A serine near the target's N-terminus is the landmark of this site, offering a small polar side chain right beside a patch of leucine and isoleucines. The target is a bacterial tyrosine-protein phosphatase domain-containing protein, and the binder is an 83-residue minibinder that meets it with two helices. Every structure and outcome here is a computer prediction, not a measurement.

Target sequence: MLTEILSGLWIGNINDSYNEDFYKDNLITIAINCTNDQSFLDLPNLKKLRVPLSINLNPESDMFLLRKSMNKIINFIHQNIESNNILLFCYNGLSISPLICAIYIIHFGNISKDNIRDILKSKNENICLDFDLSMFEL

Starting binder: SSREELREAIARLKERMKERREEIKELEEILQNKGLSSPEIIELFQELVELHRENREDRFEAMAAAEELDGDDFDGEDLFGDQ

Backbone model:
């Protein structure tokens, strides 16, 4: 469930996001919550970013929000990844949070979008990146 | 450790991180090439992640040393680079 995609960048589902021992053991200081209705774990000094997506992604409203917000999200990761450990979570931990990682790696890691699915699957075989990545302009 | 030793340690860490950023750029150039096999891509990406992990460790150590100096002059601007 919990998967470290890059050093200091973790993805997981909602249950993973409530695992207090994980935050302590891995020094998680930043949480990116890709749900519109689930709370953050109540920890002191946790930096929080909410991306309020619905559990059943509405192709009009949720995908529009994600497209408009993607640059802000990946820049937030980029600004913080060198000095923090980040948990990026969504409802199932296998679609939205990997998508954001994919776009981050393509944009800031200079990795071809043709290669990103193989890279992410090598980290967690259950990742389902069933999106048109060209929608999120590099 | 004296303040002089802390300043020298920070400078050494910054220099090491700068050298490692050059290695990172070389790997990124390779990974932009089309025609790589899937095992090659995965292996090279793992190397890239390891270089970034090493830079992050040096960054945390430099920040700890700077905090001991009780100064804010240690700015991470030069330490932020690639992913």
């Amino acid at each position: 469930m919990l998967t470290e995609i890059l050093s200091g960048l973790w993805i997981g589902n909602i249950n993973d996001s409530y695992n207090e021992d994980f935050y302590k053991d891995n020094l998680i200081t930043i949480a990116i919550n890709c749900t519109n209705d689930q709370s953050f774990l109540d920890l002191p000094n946790l930096k929080k970013l909410r991306v309020p997506l619905s559990i059943n992604l509405n192709p009009e409203s949720d995908m529009f929000l994600l497209r408009k917000s993607m640059n802000k999200i990946i820049n937030f990761i980029h600004q913080n990844i060198e000095s923090n450990n980040i948990l990026l979570f969504c409802y199932n931990g296998l679609s939205i949070s990997p998508l954001i990682c994919a776009i981050y790696i393509i944009h800031f890691g200079n990795i071809s979008k043709d290669n990103i699915r193989d890279i992410l699957k090598s980290k967690n075989e259950n990742i389902c990146l069933d999106f048109d990545l060209s929608m999120f302009e590099l | 450790s004296s303040r002089e030793e802390l300043r020298e340690a920070i400078a050494r860490l910054k220099e090491r991180m700068k050298e490692r950023r050059e290695e990172i750029k070389e790997l990124e150039e390779i990974l932009q090439n089309k025609g790589l096999s899937s095992p090659e891509i995965i292996e090279l990406f793992q190397e890239l992640v390891e270089l970034h992990r090493e830079n992050r460790e040096d960054r945390f150590e430099a920040m700890a040393a700077a905090e001991e100096l009780d100064g804010d002059d240690f700015d991470g601007e030069d330490l932020f680079g690639d992913q």

Each step mutates the reference, meaning the best binder so far. Step 1 is R53W, replacing a helix 2 arginine that rests against that serine, target Ser7. According to the prediction, it makes the binder far worse at holding the target. No reliable bound structure emerges, so I can only infer that a rigid indole fits poorly where a flexible arginine lay.

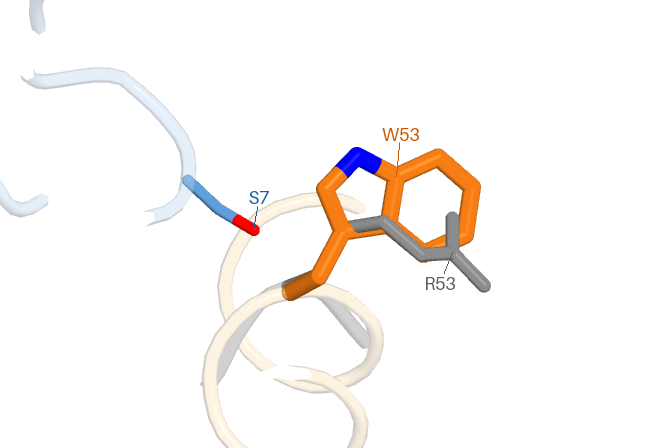
R53W beside target Ser7, with the old side chain in gray, the new one in orange and the target in blue. Only one of the repeated predictions is pictured each time, with dashes for its possible hydrogen bonds; the text goes by what most predictions agree on, which may be fewer bonds.

Step 2 pairs S38A with R56K. Binder Ser38 hydrogen-bonds to target Asp118, while binder Arg56 bonds to the target's Ser7 and Asn85 and the backbone of Ile81 and Asn84. For the complex, this is predicted to be an affinity-reducing change, and the binder's placement becomes uncertain. Alanine has no hydroxyl and lysine lacks arginine's spread of hydrogen-bond donors, so either could be responsible.

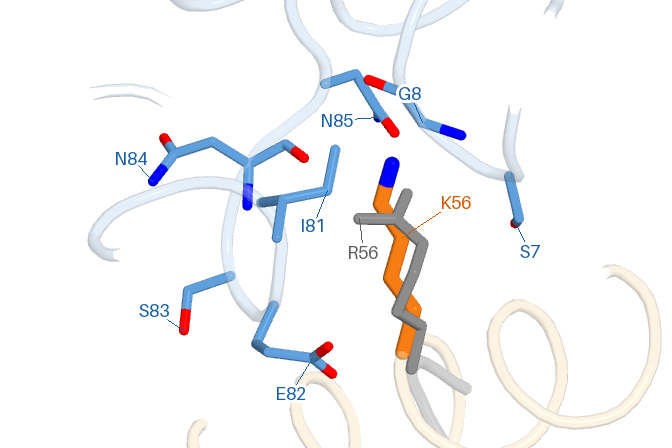
R56K among target Ser7, Ile81, Asn84 and Asn85.

Step 3 combines L31N, at a helix 1 leucine lying against target Ile111, with R56N at the same hydrogen-bonding arginine. The variant's affinity is estimated to be far lower than the reference's. There is no dependable complex to inspect, but asparagine is plausibly too polar for the first contact and too short for the second.

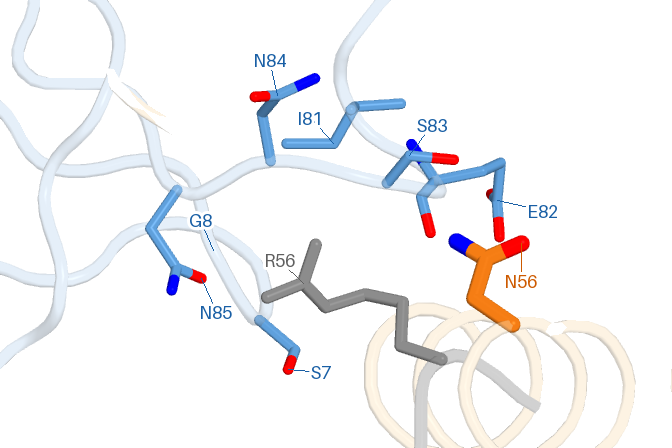
R56N with target Ser7, Gly8 and the stretch from Ile81 to Asn85.

Step 4 makes I41P and D82H. Binder Ile41, in helix 2, sits against target Asn115 and Ile119, whereas Asp82 in the binder's tail has no lasting contact. With this pair, the binder is expected to bind far more loosely, and it finds no clear position on the target. I suspect the proline, which tends to distort helices, though it isn't tested alone.

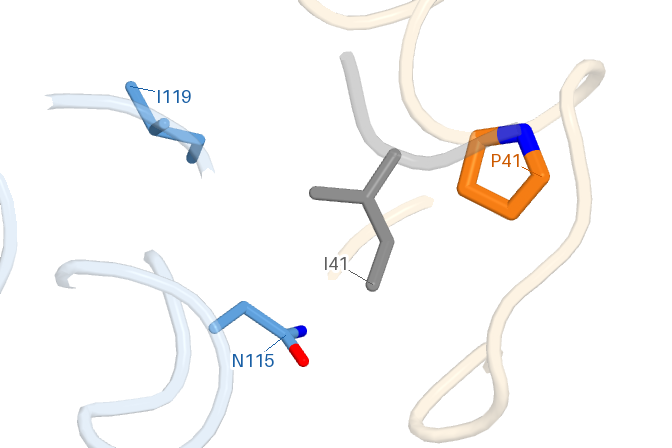
I41P next to target Asn115 and Ile119.

Step 5 is N33K, at a binder loop position with no regular partner on the target. Once it is made, the modelled interaction is preserved much as in the reference. Lysine finds no partner either, which probably explains the tie, and Asn33 stays.

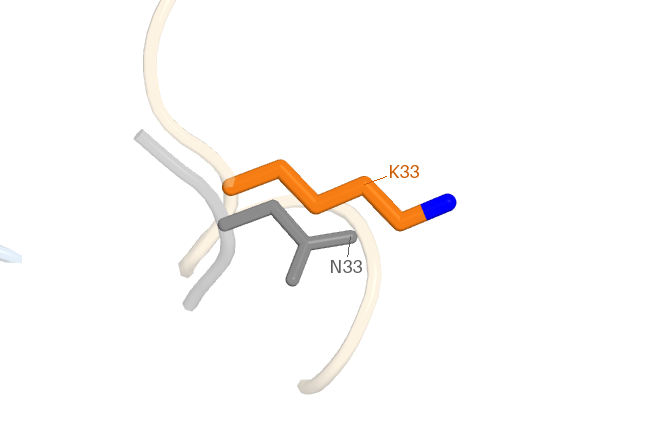
N33K, with no target residue near enough to draw.

Step 6, E28D, shortens a helix 1 glutamate that grazes target Phe108, Gly109 and Asn110. This form is predicted to grip the target about as tightly. The aspartate brushes only Gly109. Elsewhere, binder Arg53 gains a salt bridge to target Glu4, and binder Phe45 loses touch with target Lys123. These shifts may offset one another, and the mutation isn't kept.

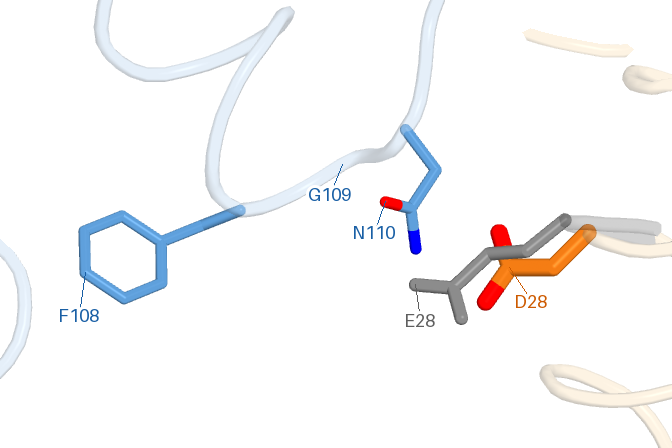
E28D near target Phe108, Gly109 and Asn110.

Step 7 is A66V, at a helix 2 position that doesn't engage the target. According to the prediction, it leaves the binder no better or worse at holding on. Valine makes no lasting contact either, so the added bulk presumably has nothing to act on, and the reference stands.

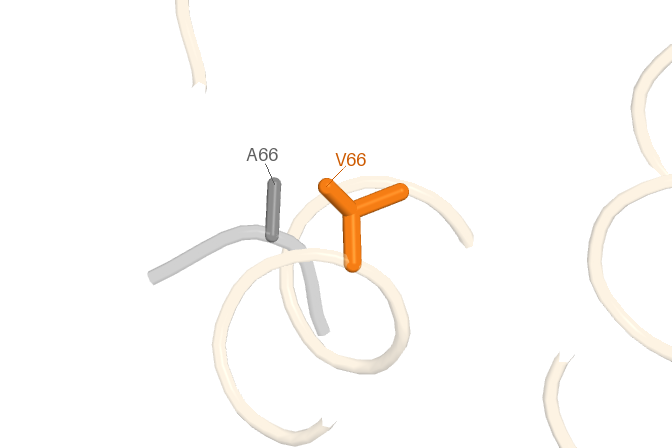
A66V, with no target residue within drawing range.

Step 8 is F45I. Binder Phe45 reaches from helix 2 to target Leu6, Ile105, Ile119 and Lys123. In the computed complex this is a strongly affinity-reducing change, leaving no trustworthy binding arrangement. Isoleucine is also hydrophobic, so greasiness alone seems insufficient: the patch probably needs the reach and flat face of the ring.

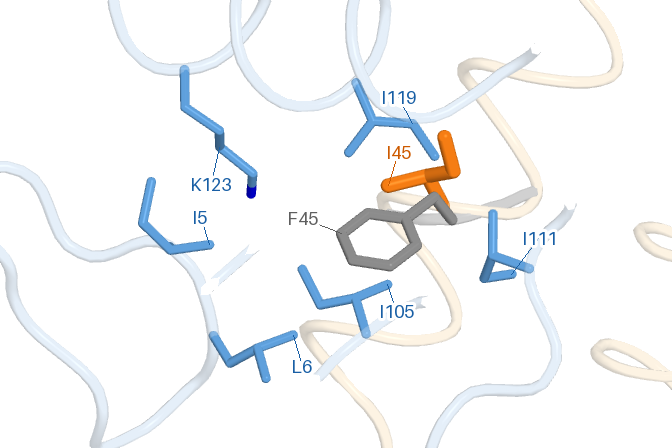
F45I among target Leu6, Ile105, Ile111, Ile119 and Lys123.

Step 9 joins I41F, at the contact with target Asn115 and Ile119, to R59Y, at a helix 2 arginine that skims target Glu82 and Ser83. Affinity is estimated to fall far below the reference's, and the bound structure is unresolved. A ring at position 41 may crowd the interface, but the tyrosine could also contribute.

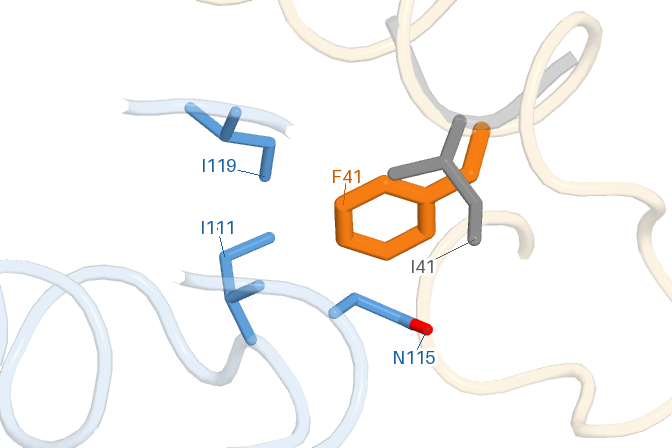
I41F beside target Ile111, Asn115 and Ile119.

Step 10 makes E28V, V49N and F80T. Binder Glu28 lightly touches the target from Phe108 to Asn110, binder Val49 leans on target Leu6, and Phe80 in the binder's tail grazes target Ser83. With these mutations, the binder is predicted to bind far more tightly, and it becomes the reference.

Val28 now rests on target Asn110, and Thr80 has no persistent contact. Asn49 keeps the Leu6 contact and adds a hydrogen bond to the backbone of target Ser7, while binder His52 also settles against Ser7 and bonds to its backbone. Satisfying backbone polar groups at the rim of a hydrophobic patch is an attractive explanation, but no single mutation can take the credit.

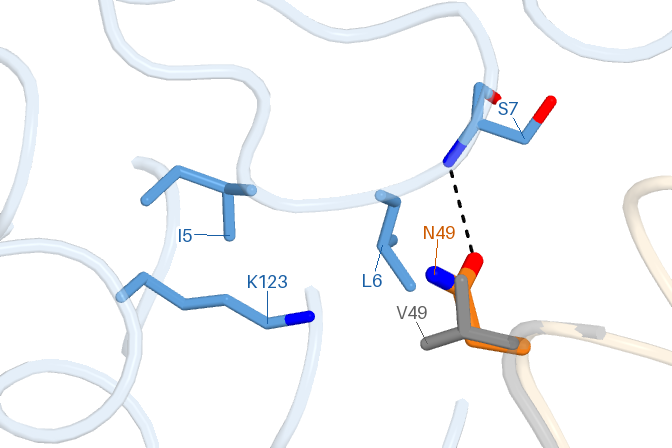
V49N with target Ile5, Leu6, Ser7 and Lys123.

Step 11 pairs Q32S, at a helix 1 glutamine touching target Asn110, with I41V, at the isoleucine against target Asn115 and Ile119. Once both are made, the computed interaction is strengthened, and both carry forward. The smaller side chains keep the same partners, so the contacts don't explain the gain. Limited room at position 41 would fit both this valine and the earlier phenylalanine, with proline posing a separate backbone problem, but that is conjecture.

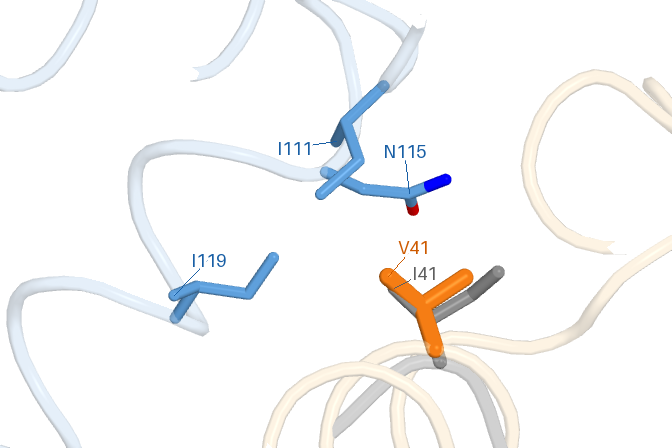
I41V beside target Ile111, Asn115 and Ile119.

Step 12 combines F45N and R56N. In the current reference, binder Phe45 touches target Leu6, Ile105, Ile111, Ile119 and Lys123, and binder Arg56 bridges target Ser7 and the segment from Ile81 to Asn85. This form is expected to grip far less tightly, and no credible complex results. It likely gives up hydrophobic burial and a hydrogen-bond network at once.

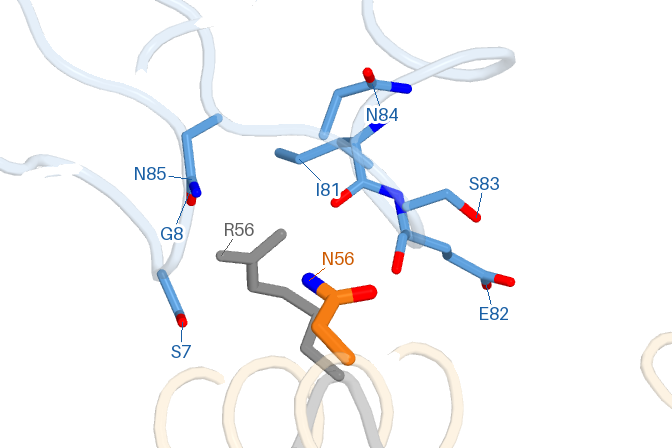
R56N among target Ser7, Ile81, Glu82, Asn84 and Asn85.

Step 13 is E43D, at a helix 2 glutamate with no sustained target contact. According to the prediction, the binder holds the target about as well as before. Aspartate keeps the charge and likewise stays out of contact, so the interface probably notices little. Glu43 remains.

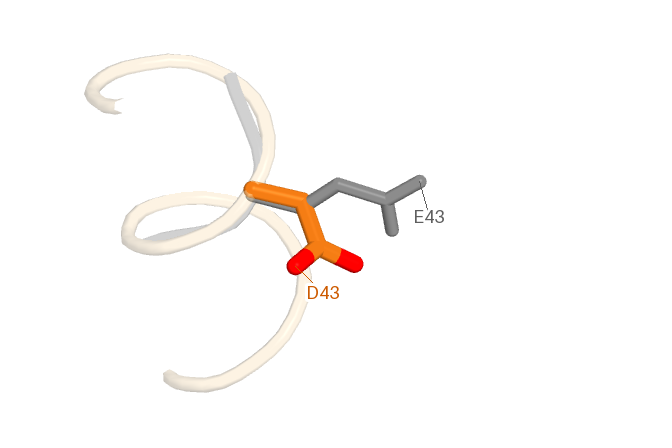
E43D, with no target residue close enough to show.

Step 14 makes L31K, F45W and R56H, changing the binder residues that meet target Ile111, the hydrophobic patch and the polar groups around target Ser7, respectively. Together they are predicted to be a sharply affinity-reducing change, and the binder can't be placed with confidence. A charge against isoleucine, an oversized ring and a shorter hydrogen-bond donor are all plausible causes that this step can't separate.

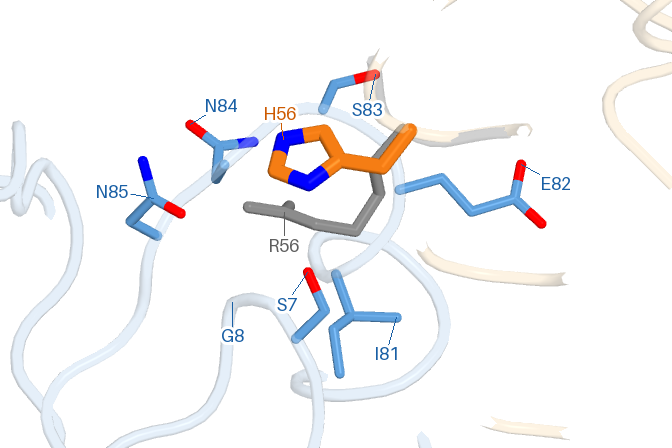
R56H with target Ser7, Gly8 and Ile81 through Asn85.

Step 15 is V28Q, at a helix 1 valine that now lies against target Gly109. The variant's affinity is estimated to be higher than the reference's, so it takes over that role. Gln28 still touches Gly109 and also hydrogen-bonds to its backbone. Nearby, the backbone of binder Leu31 gains bonds to the target's Ser112 backbone and to Asn115, and the backbone of binder Asn33 also bonds to Asn115.

Binder Ile42 does lose contact with target Asp118, as does binder Arg59 with target Ser83. My reading is that glutamine offers reach plus a hydrogen-bond donor, which glutamate, aspartate and valine side chains lack, and so helps seat the end of helix 1.

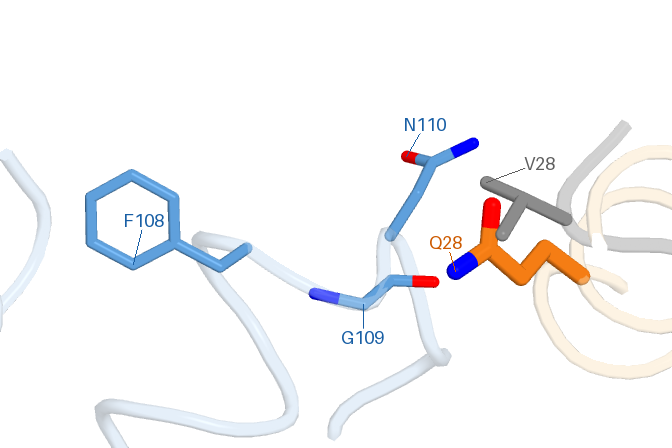
V28Q near target Phe108, Gly109 and Asn110.

Step 16 makes K34I, R56K and R59L. Lys34, in the binder's loop, forms a salt bridge with target Asp114, binder Arg56 holds its network around target Ser7, and binder Arg59 rests on target Glu82. With this set, modelled binding is far looser.

Ile34 has no stable contact, and Leu59 lies on target Ser83 instead. Lys56 keeps the bonds to the target backbone and Asn85, but loses the bond to the Ser7 side chain and the packing against Ser7 and Glu82. The backbone bonds from binder Leu31 and Asn33 vanish too, and a new salt bridge from binder Arg53 to target Glu4 apparently can't compensate. The cost may be spread over several of these losses.

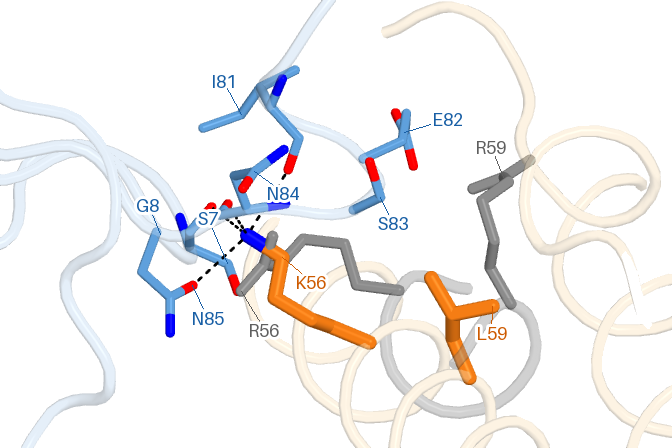
R56K and R59L with target Ser7 and Ile81 through Asn85.

Step 17 is H52F. Binder His52, in helix 2, touches target Leu6, Ser7 and Ile81 and hydrogen-bonds to the Ser7 backbone. This form is predicted to grip about as tightly, so it isn't adopted. Phenylalanine drops the hydrogen bond but keeps those neighbors and adds target Glu82, suggesting a roughly even trade of polar bonding for packing.

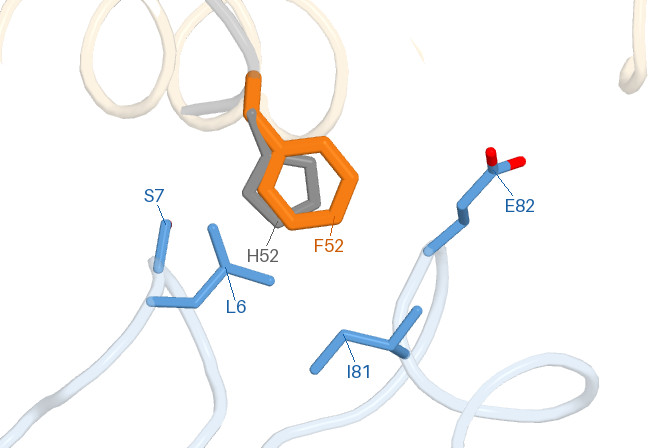
H52F among target Leu6, Ser7, Ile81 and Glu82.

The best design overall is the one from step 15. It carries E28Q, Q32S, I41V, V49N and F80T, has a confidently modelled interface, and is predicted to bind far better than the start.

Final binder: SSREELREAIARLKERMKERREEIKELQEILSNKGLSSPEVIELFQELNELHRENREDRFEAMAAAEELDGDDFDGEDLTGDQ

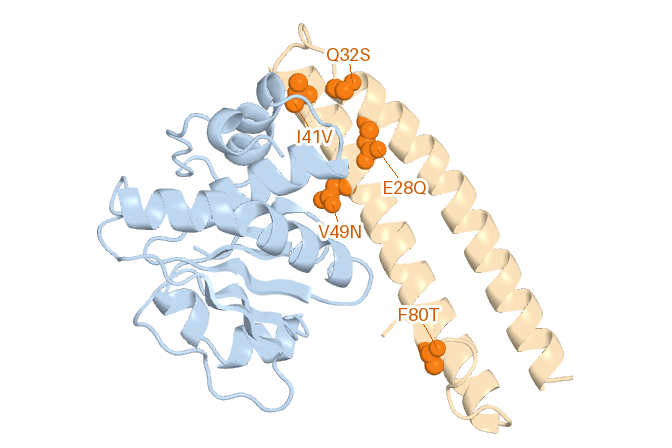
The whole final complex, with the target pale blue, the binder pale orange and side chains that differ from the start as orange spheres.

For this target, the predictions favor a hydrophobic center flanked by hydrogen bonds to the target's backbone. At the center, binder Phe45 covers target Leu6, Ile105, Ile111 and Ile119, supported by binder Leu31 and a compact aliphatic residue such as valine at 41. On one side, they favor binder Arg56 spanning target Ser7 and the Ile81 to Asn85 segment, along with binder Arg53, Asn49 and either histidine or phenylalanine at 52. On the other, they favor binder Gln28 reaching the backbone of target Gly109, with binder Ser32 against target Asn110 and binder Lys34 paired with target Asp114.

The clearest things to avoid are isoleucine at binder position 45 and tryptophan at 53, each a large predicted loss on its own. Replacing Arg56, making position 31 polar, putting proline or phenylalanine at 41 and removing the charge at 34 also look unfavorable, though that evidence comes only from combined mutations. Lone substitutions at positions without a target contact make little predicted difference, so the better prospect is to preserve the phenylalanine's fit and place neutral polar side chains where they can reach the target backbone around it.